User: The target is a putative hypoxanthine phosphoribosyltransferase.

Target sequence: MEDIELYGRVFAPYITYREIDAAIQRMAEEIRVDMEGKDPLYVVIMNGAFMFASELLSYIGTEHEVAFARYSSYQGTQSTFSLKEVMPVSAPLKGRHVVILEDLIDSGYTMQNVKALYLDEGAVEVRIAAMLTKPKALMCDIKADYVGLEIDNDFIVGHGLDYDDRGRMLRDIYKLKE

Starting binder: SDRFTPRERKLLEVVAKIVKIARRNRDTYRKYPEARQFFARLIRKRFKNPRILRIALRRLREVAEER

Folding the sequences together gives this model.
Amino acid sequence: MEDIELYGRVFAPYITYREIDAAIQRMAEEIRVDMEGKDPLYVVIMNGAFMFASELLSYIGTEHEVAFARYSSYQGTQSTFSLKEVMPVSAPLKGRHVVILEDLIDSGYTMQNVKALYLDEGAVEVRIAAMLTKPKALMCDIKADYVGLEIDNDFIVGHGLDYDDRGRMLRDIYKLKE
Amino acid sequence: SDRFTPRERKLLEVVAKIVKIARRNRDTYRKYPEARQFFARLIRKRFKNPRILRIALRRLREVAEER
């Protein structure tokens, strides 16, 4: 695997697709066991999680309900973190066992707010499956229920993760060089 | 005429379930290329039979084209 360049920035190979796939297979088994008999709703967090979610659900099973949601976030004028619903979840949540599918948990604020929102909207439980987490970057006490890989606090692209809409379709993960 | 083996018919039942999920999410599916790629990737990973794969991808394409 060779370095890549996006907008003049150089990224080095970091995590191979094979490593990602092995983690996803493990996560799929954990989720399949936990969700047996619960008829779960999987919520894909757009845009980047589409790749992770498609791979995960290919192992869990393809008959389950899937919905999509998209959020952005910004820091408020008083250092509060605000959630913007770019696209509200595309299915009703009341009475559902929800599993959120997220490609990366960085600060954790987005997932903290989304989990709270879904519980307020009547989901009976909300679990989080994250392909990647950055424990050293975490700024709140949210914890994913299923974690693929824990990584250092590097800027990464690939496997759904982008740098200004570039690099998203790469199958491997690359990290920004200094 | 499209004749299918019993195994192919079981696979087509799964295809129908996936396509139904895409239709339930039609607005997202039409708006976001990533949503279309989600379903296409799911199909390509799930089905290795070339005949079934071709049918599944065609039916997914029709979801975006329906009025």
């Amino acid at each position: 695997m060779e370095d890549i360049e996006l907008y003049g920035r150089v990224f080095a190979p970091y995590i191979t697709y094979r490593e990602i796939d092995a983690a996803i297979q493990r996560m799929a088994e954990e989720i399949r066991v936990d969700m047996e008999g619960k008829d779960p709703l999987y919520v894909v967090i757009m845009n980047g999680a589409f790749m992770f979610a498609s791979e995960l659900l290919s192992y869990i099973g393809t008959e389950h309900e899937v919905a999509f949601a998209r959020y952005s976030s910004y820091q408020g004028t008083q250092s509060t973190f605000s959630l913007k619903e770019v696209m509200p979840v595309s299915a009703p949540l009341k009475g559902r066992h929800v599993v959120i599918l997220e490609d990366l948990i960085d600060s954790g604020y987005t997932m903290q707010n989304v989990k709270a929102l879904y519980l307020d909207e009547g989901a009976v439980e909300v679990r989080i499956a994250a392909m990647l987490t950055k424990p050293k970057a975490l700024m709140c006490d949210i914890k994913a229920d299923y974690v693929g890989l824990e990584i250092d606090n590097d800027f990464i692209v690939g496997h759904g993760l982008d740098y200004d809409d570039r690099g998203r379709m790469l199958r491997d993960i690359y990290k920004l060089k200094e | 005429s499209d004749r299918f083996t019993p195994r192919e018919r079981k696979l087509l039942e799964v295809v129908a379930k996936i396509v139904k999920i895409a239709r339930r999410n039609r607005d997202t599916y039409r708006k976001y290329p990533e949503a279309r790629q989600f379903f296409a990737r799911l199909i390509r990973k799930r089905f290795k039979n070339p005949r079934i794969l071709r049918i599944a991808l065609r039916r997914l394409r029709e979801v975006a084209e329906e009025r």

Advisor: All structures and binding effects here are model predictions, not experimental findings.

User: The first mutant is I18H/N25I. Binder Ile18 rests on target Thr62, while binder Asn25 touches target Phe68 and hydrogen-bonds to Ser90 and the Val66 backbone. Is it a stronger binder?

Advisor: No, it is predicted to be weaker, so the starting design remains the template, the best so far. No reliable pose emerges. Isoleucine cannot make asparagine's hydrogen bonds, though either change could be responsible.

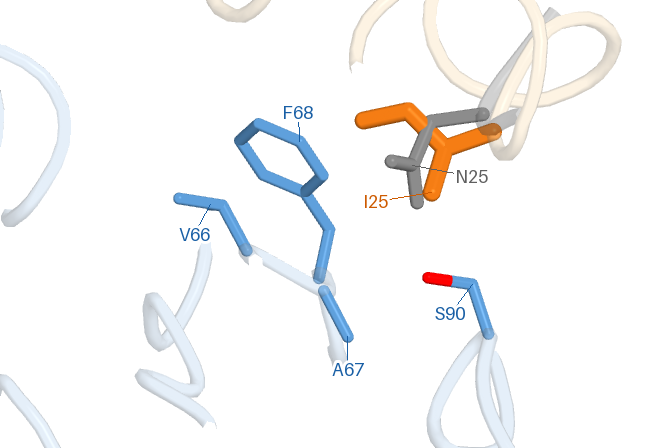
N25I overlaid on the template's pose near target Val66, Phe68 and Ser90, with the old side chain gray, the new orange and the target blue. These views use one predicted model apiece and draw its polar contacts as dashes; the description keeps to bonds found in a majority of the models.

User: In K17R/R41L, binder Lys17 grazes target Glu63. Binder Arg41 lies against target Phe50 and Met51, bonding to Ser54 and Glu55. A help or a hindrance?

Advisor: A predicted help, and this becomes the template. Arg17 settles against target Glu63, while Leu41 keeps the Phe50 and Met51 contacts without the polar bonds. Leucine plausibly suits that greasy patch, but the credit is shared.

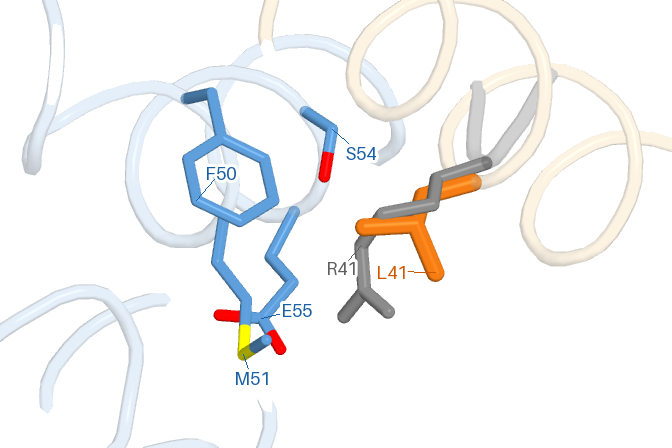
R41L beside target Phe50, Met51, Ser54 and Glu55.

User: Binder Leu42 sits on target Ser54, Leu57, Ser58 and Thr62. Binder Lys45 forms a salt bridge with target Asp21, touches Ser58 and hydrogen-bonds to Tyr59. Does L42M/K45M improve binding?

Advisor: No, predicted binding declines sharply, with no dependable pose. Methionine at 45 cannot pair with target Asp21, and at 42 it may fit less snugly.

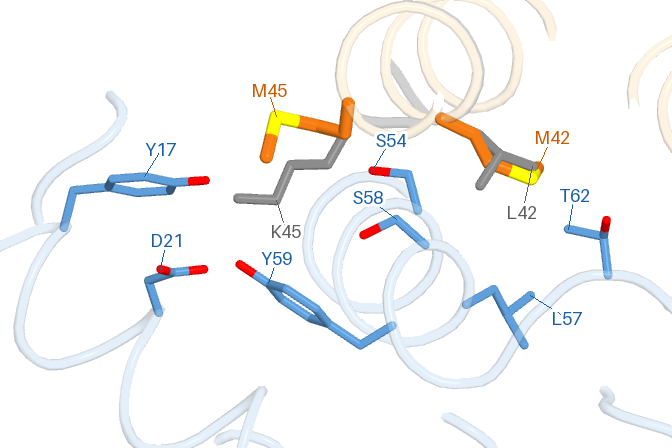
L42M/K45M overlaid on the template's pose near target Asp21, Leu57, Ser58 and Tyr59.

User: Does N25A/Y32H reduce affinity? Binder Asn25 makes its two hydrogen bonds, and binder Tyr32 covers target Met46, Arg70 and Met87.

Advisor: Yes, predicted affinity falls steeply, and the placement is uncertain. Alanine cannot supply those bonds, and histidine probably offers the methionines less nonpolar surface.

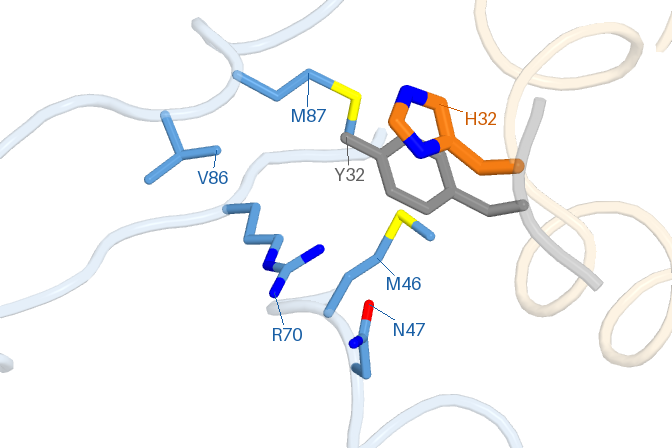
Y32H near target Met46, Arg70 and Met87.

User: N25R/K45H replaces the binder's links to target Val66 and Ser90, and to Asp21 and Tyr59. Better or worse than the template?

Advisor: Much worse in the model, which finds no trustworthy pose. Arginine may be too long for asparagine's site, and histidine too short and weakly charged for target Asp21.

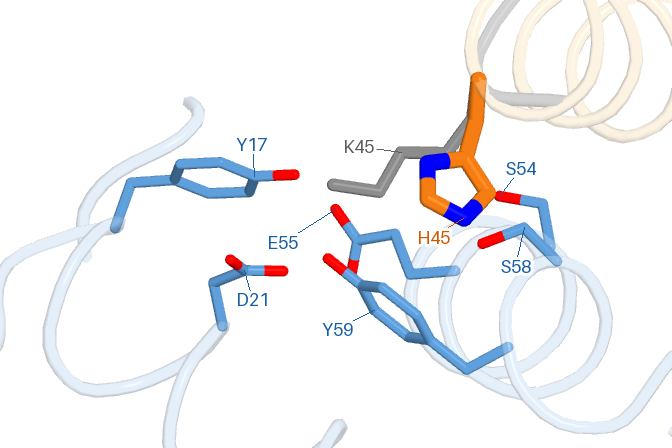
K45H overlaid on the template's pose near target Asp21, Ser58 and Tyr59.

User: Binder Ile21 leans on target Val66, and binder Arg46 brushes target Ser58. Is I21F/R46V a stronger binder?

Advisor: No, it is predicted to be far weaker. The binder sits differently, and neither new residue keeps steady contact. The ring may be too bulky beside target Val66.

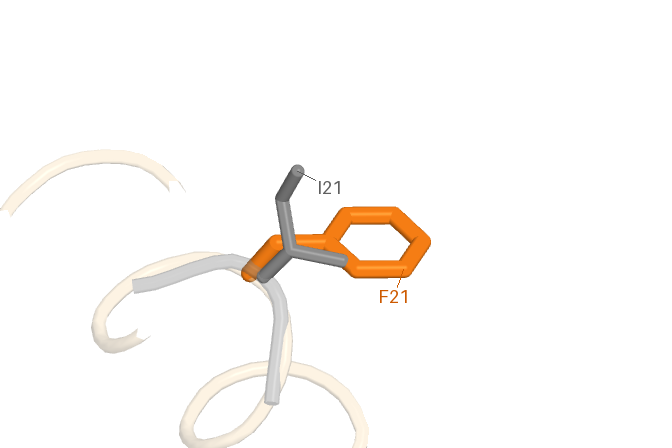
I21F with the template overlaid on the mutant's pose and no target residue near enough to draw.

User: What is the verdict on I18V/N25Q? Binder Ile18 touches target Thr62, and binder Asn25 bonds to target Val66 and Ser90.

Advisor: A large predicted hindrance, with no convincing pose. Valine is a carbon shorter than isoleucine, and glutamine a carbon longer than asparagine. Exact reach may matter, though neither change is isolated.

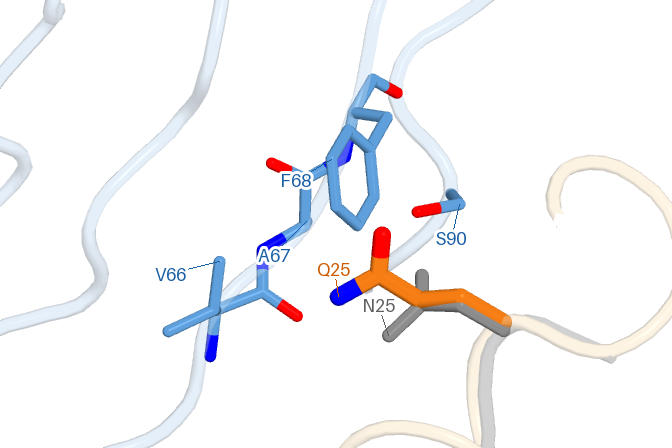
N25Q overlaid on the template's pose near target Val66, Phe68 and Ser90.

User: Binder Arg24 pairs with target Glu65, and binder Leu41 rests on target Phe50 and Met51. Does R24Q/L41E improve binding?

Advisor: No, computed binding declines. Gln24 hardly reaches target Glu65, and Glu41 leaves the nonpolar patch to pair with target Arg171. That salt bridge apparently cannot repay the losses.

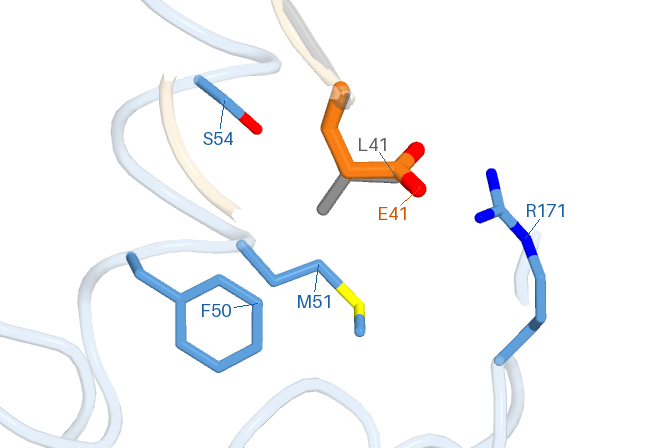
L41E with target Phe50, Met51, Ser54 and Arg171.

User: Binder Arg17 lies against target Glu63. Binder Glu34 touches target Asn47 and Phe50 and pairs with Arg168. Does R17K/E34K reduce affinity?

Advisor: Yes, predicted affinity drops greatly. Lys17 only skims the target. Lys34 keeps the same neighbors but puts a positive charge beside target Arg168, so repulsion is a likely contributor.

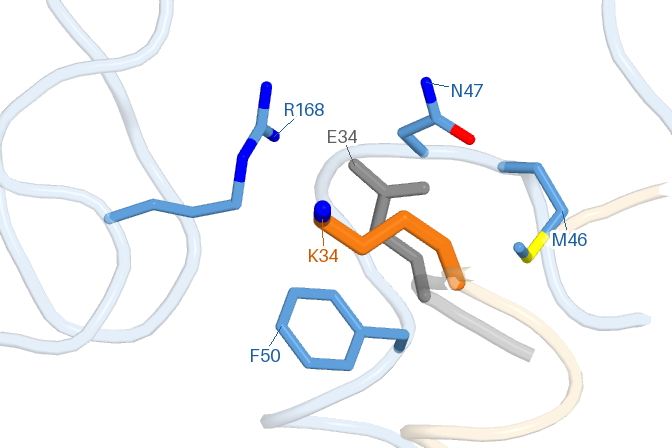
E34K near target Asn47, Phe50 and Arg168.

User: Binder Val14 grazes target Thr62, and binder Leu41 covers target Phe50 and Met51. Would V14R/L41Y bind better or worse?

Advisor: Worse, by prediction. Arg14 finds no steady partner, and Tyr41 touches target Met51 and Met169 but not Phe50. Binder Glu34 also loses target Arg168. The ring may be too large for leucine's spot.

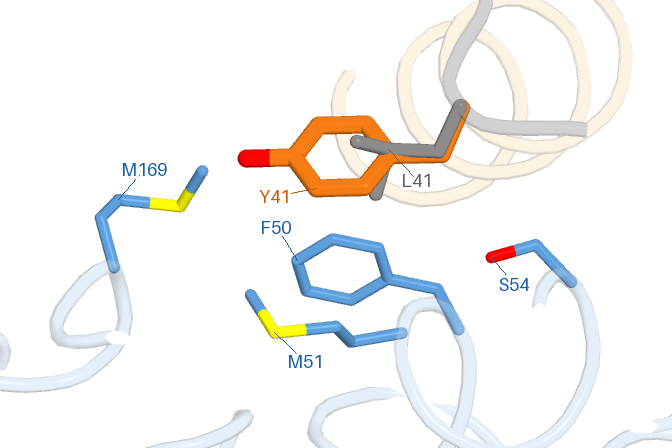
L41Y with target Phe50, Met51 and Met169.

User: Is R17A/E34D a stronger binder? It alters binder Arg17, on target Glu63, and binder Glu34, paired with target Arg168.

Advisor: No, it is modelled as much weaker, with no reliable pose. Aspartate keeps the charge but may lack the reach, and alanine probably gives up the contact with target Glu63.

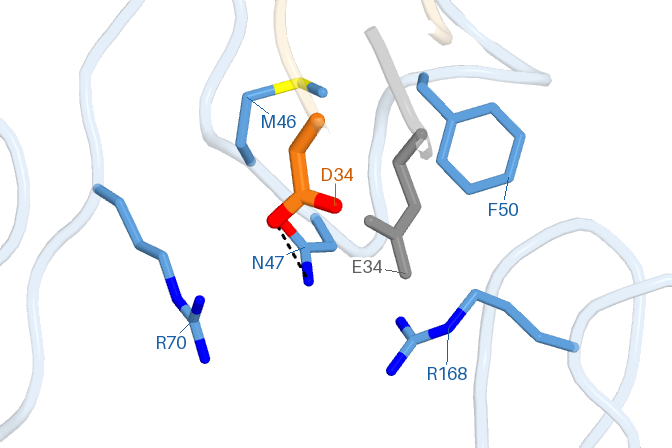
E34D near target Asn47, Phe50 and Arg168.

User: Binder Arg17 meets target Glu63, and binder Phe39 lies against target Phe68. Is R17N/F39S a help or a hindrance?

Advisor: A major predicted hindrance, and the pose is unresolved. Serine cannot replace an aromatic contact and may loosen the binder's own fold, while asparagine lacks arginine's length and charge.

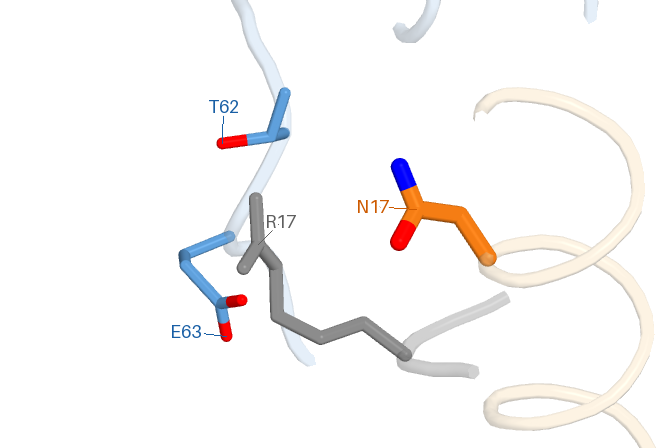
R17N near target Thr62 and Glu63.

User: Binder Tyr32 spans target Met46, Arg70 and Met87, and binder Leu41 sits on target Phe50 and Met51. Does Y32D/L41N improve binding?

Advisor: No, predicted binding declines. Both new residues make only glancing contact. Short polar side chains seem poor covers for these largely nonpolar patches.

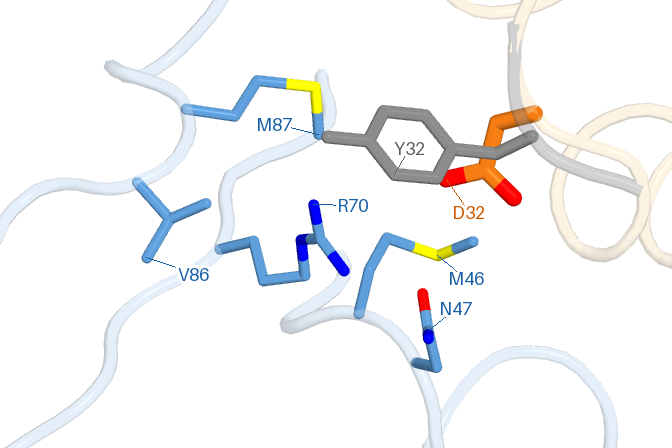
Y32D near target Met46, Arg70 and Met87.

User: Binder Thr28 touches target Phe68 and Met87, and binder Lys45 engages target Asp21, Ser58 and Tyr59. Does T28A/K45R reduce affinity?

Advisor: No, predicted affinity increases, making this the template. Ala28 keeps both contacts. Arg45 retains the salt bridge, hydrogen-bonds to target Tyr17, Ser58 and Tyr59, and lies against Glu55. Arginine's broad, charged tip probably helps, as may alanine's preference for helices.

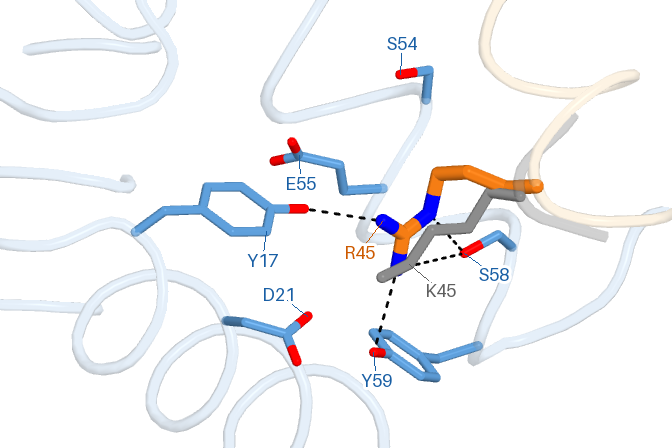
K45R among target Tyr17, Asp21, Glu55, Ser58 and Tyr59.

User: Binder Val14 skims target Thr62, and binder Ala35 just reaches target Met46 and Phe68. Would V14I/A35V bind better or worse?

Advisor: Better in the model, so both changes carry forward. Ile14 still only grazes the target, while Val35 nestles against target Met46 and Phe68. Filling that gap is the likelier cause, although nearby contacts slip, including binder Ala28 with target Phe68 and binder Tyr32 with target Arg70.

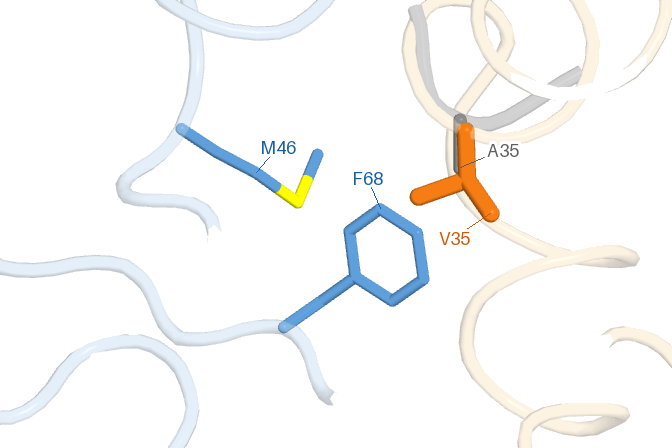
A35V beside target Met46 and Phe68.

User: Binder Phe39 touches target Phe68, and binder Leu41 touches target Phe50 and Met51. Is F39Y/L41N a stronger binder?

Advisor: No, it is predicted to be weaker. Tyr39 keeps its contact, while Asn41 trades nonpolar packing for a hydrogen bond to target Ser54. That trade is the likelier cost, despite small gains elsewhere.

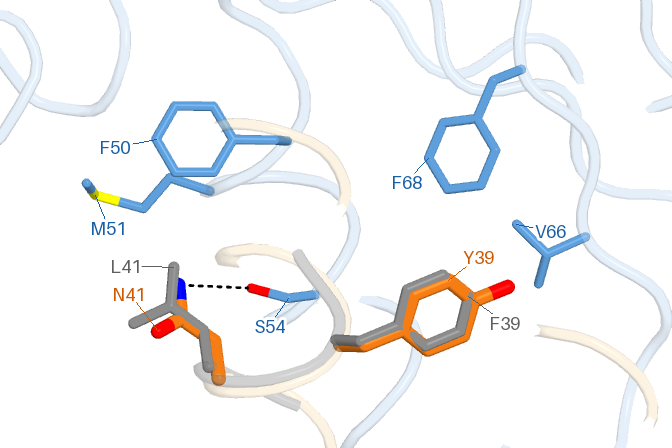
F39Y/L41N with target Phe50, Met51, Ser54 and Phe68.

User: Which design is best overall?

Advisor: The one carrying V14I/K17R/T28A/A35V/R41L/K45R. It is predicted to bind far better than the start, with a confidently modelled interface.

Final binder: SDRFTPRERKLLEIVARIVKIARRNRDAYRKYPEVRQFFALLIRRRFKNPRILRIALRRLREVAEER

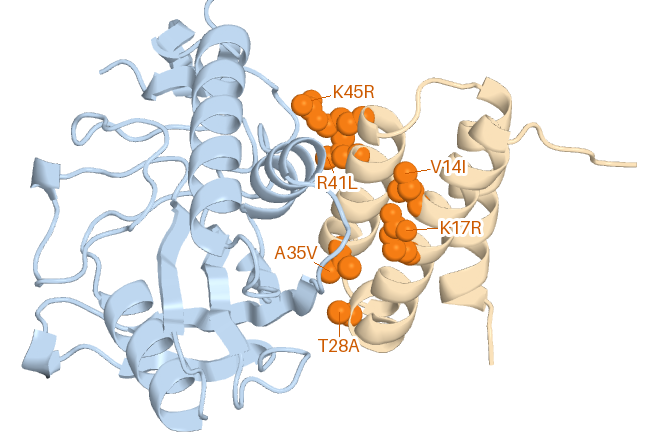
The final complex, with the target pale blue, the binder pale orange and the changed side chains as orange spheres.

User: What does this target want from a binder?

Advisor: The predictions favor a nonpolar center with well-matched polar groups around it. Binder Phe38, never varied, spans target Phe50, Ala53, Ser54, Leu57, Val66 and Phe68. Around it, binder Val35 and Phe39 meet target Phe68, binder Tyr32 covers target Met46 and Met87, and binder Leu41 covers target Phe50 and Met51. Binder Ile18, Ile21 and Leu42 add aliphatic packing, and alanine suffices at 28.

Among the polar positions, the predictions favor binder Asn25 for the target's Val66 backbone and Ser90, binder Arg45 for target Asp21 and its hydroxyl-bearing neighbors, and binder Arg24 for target Glu65. They also favor keeping binder Arg17 and Glu34, though their contacts vary between models.

They argue against replacing binder Asn25, putting a positive charge at 34, losing the charge at 45, or using short polar residues at 32, 39 or 41. Large rings at 21 and 41 also fare poorly. Because every mutant carries two changes, each single-position preference remains an inference.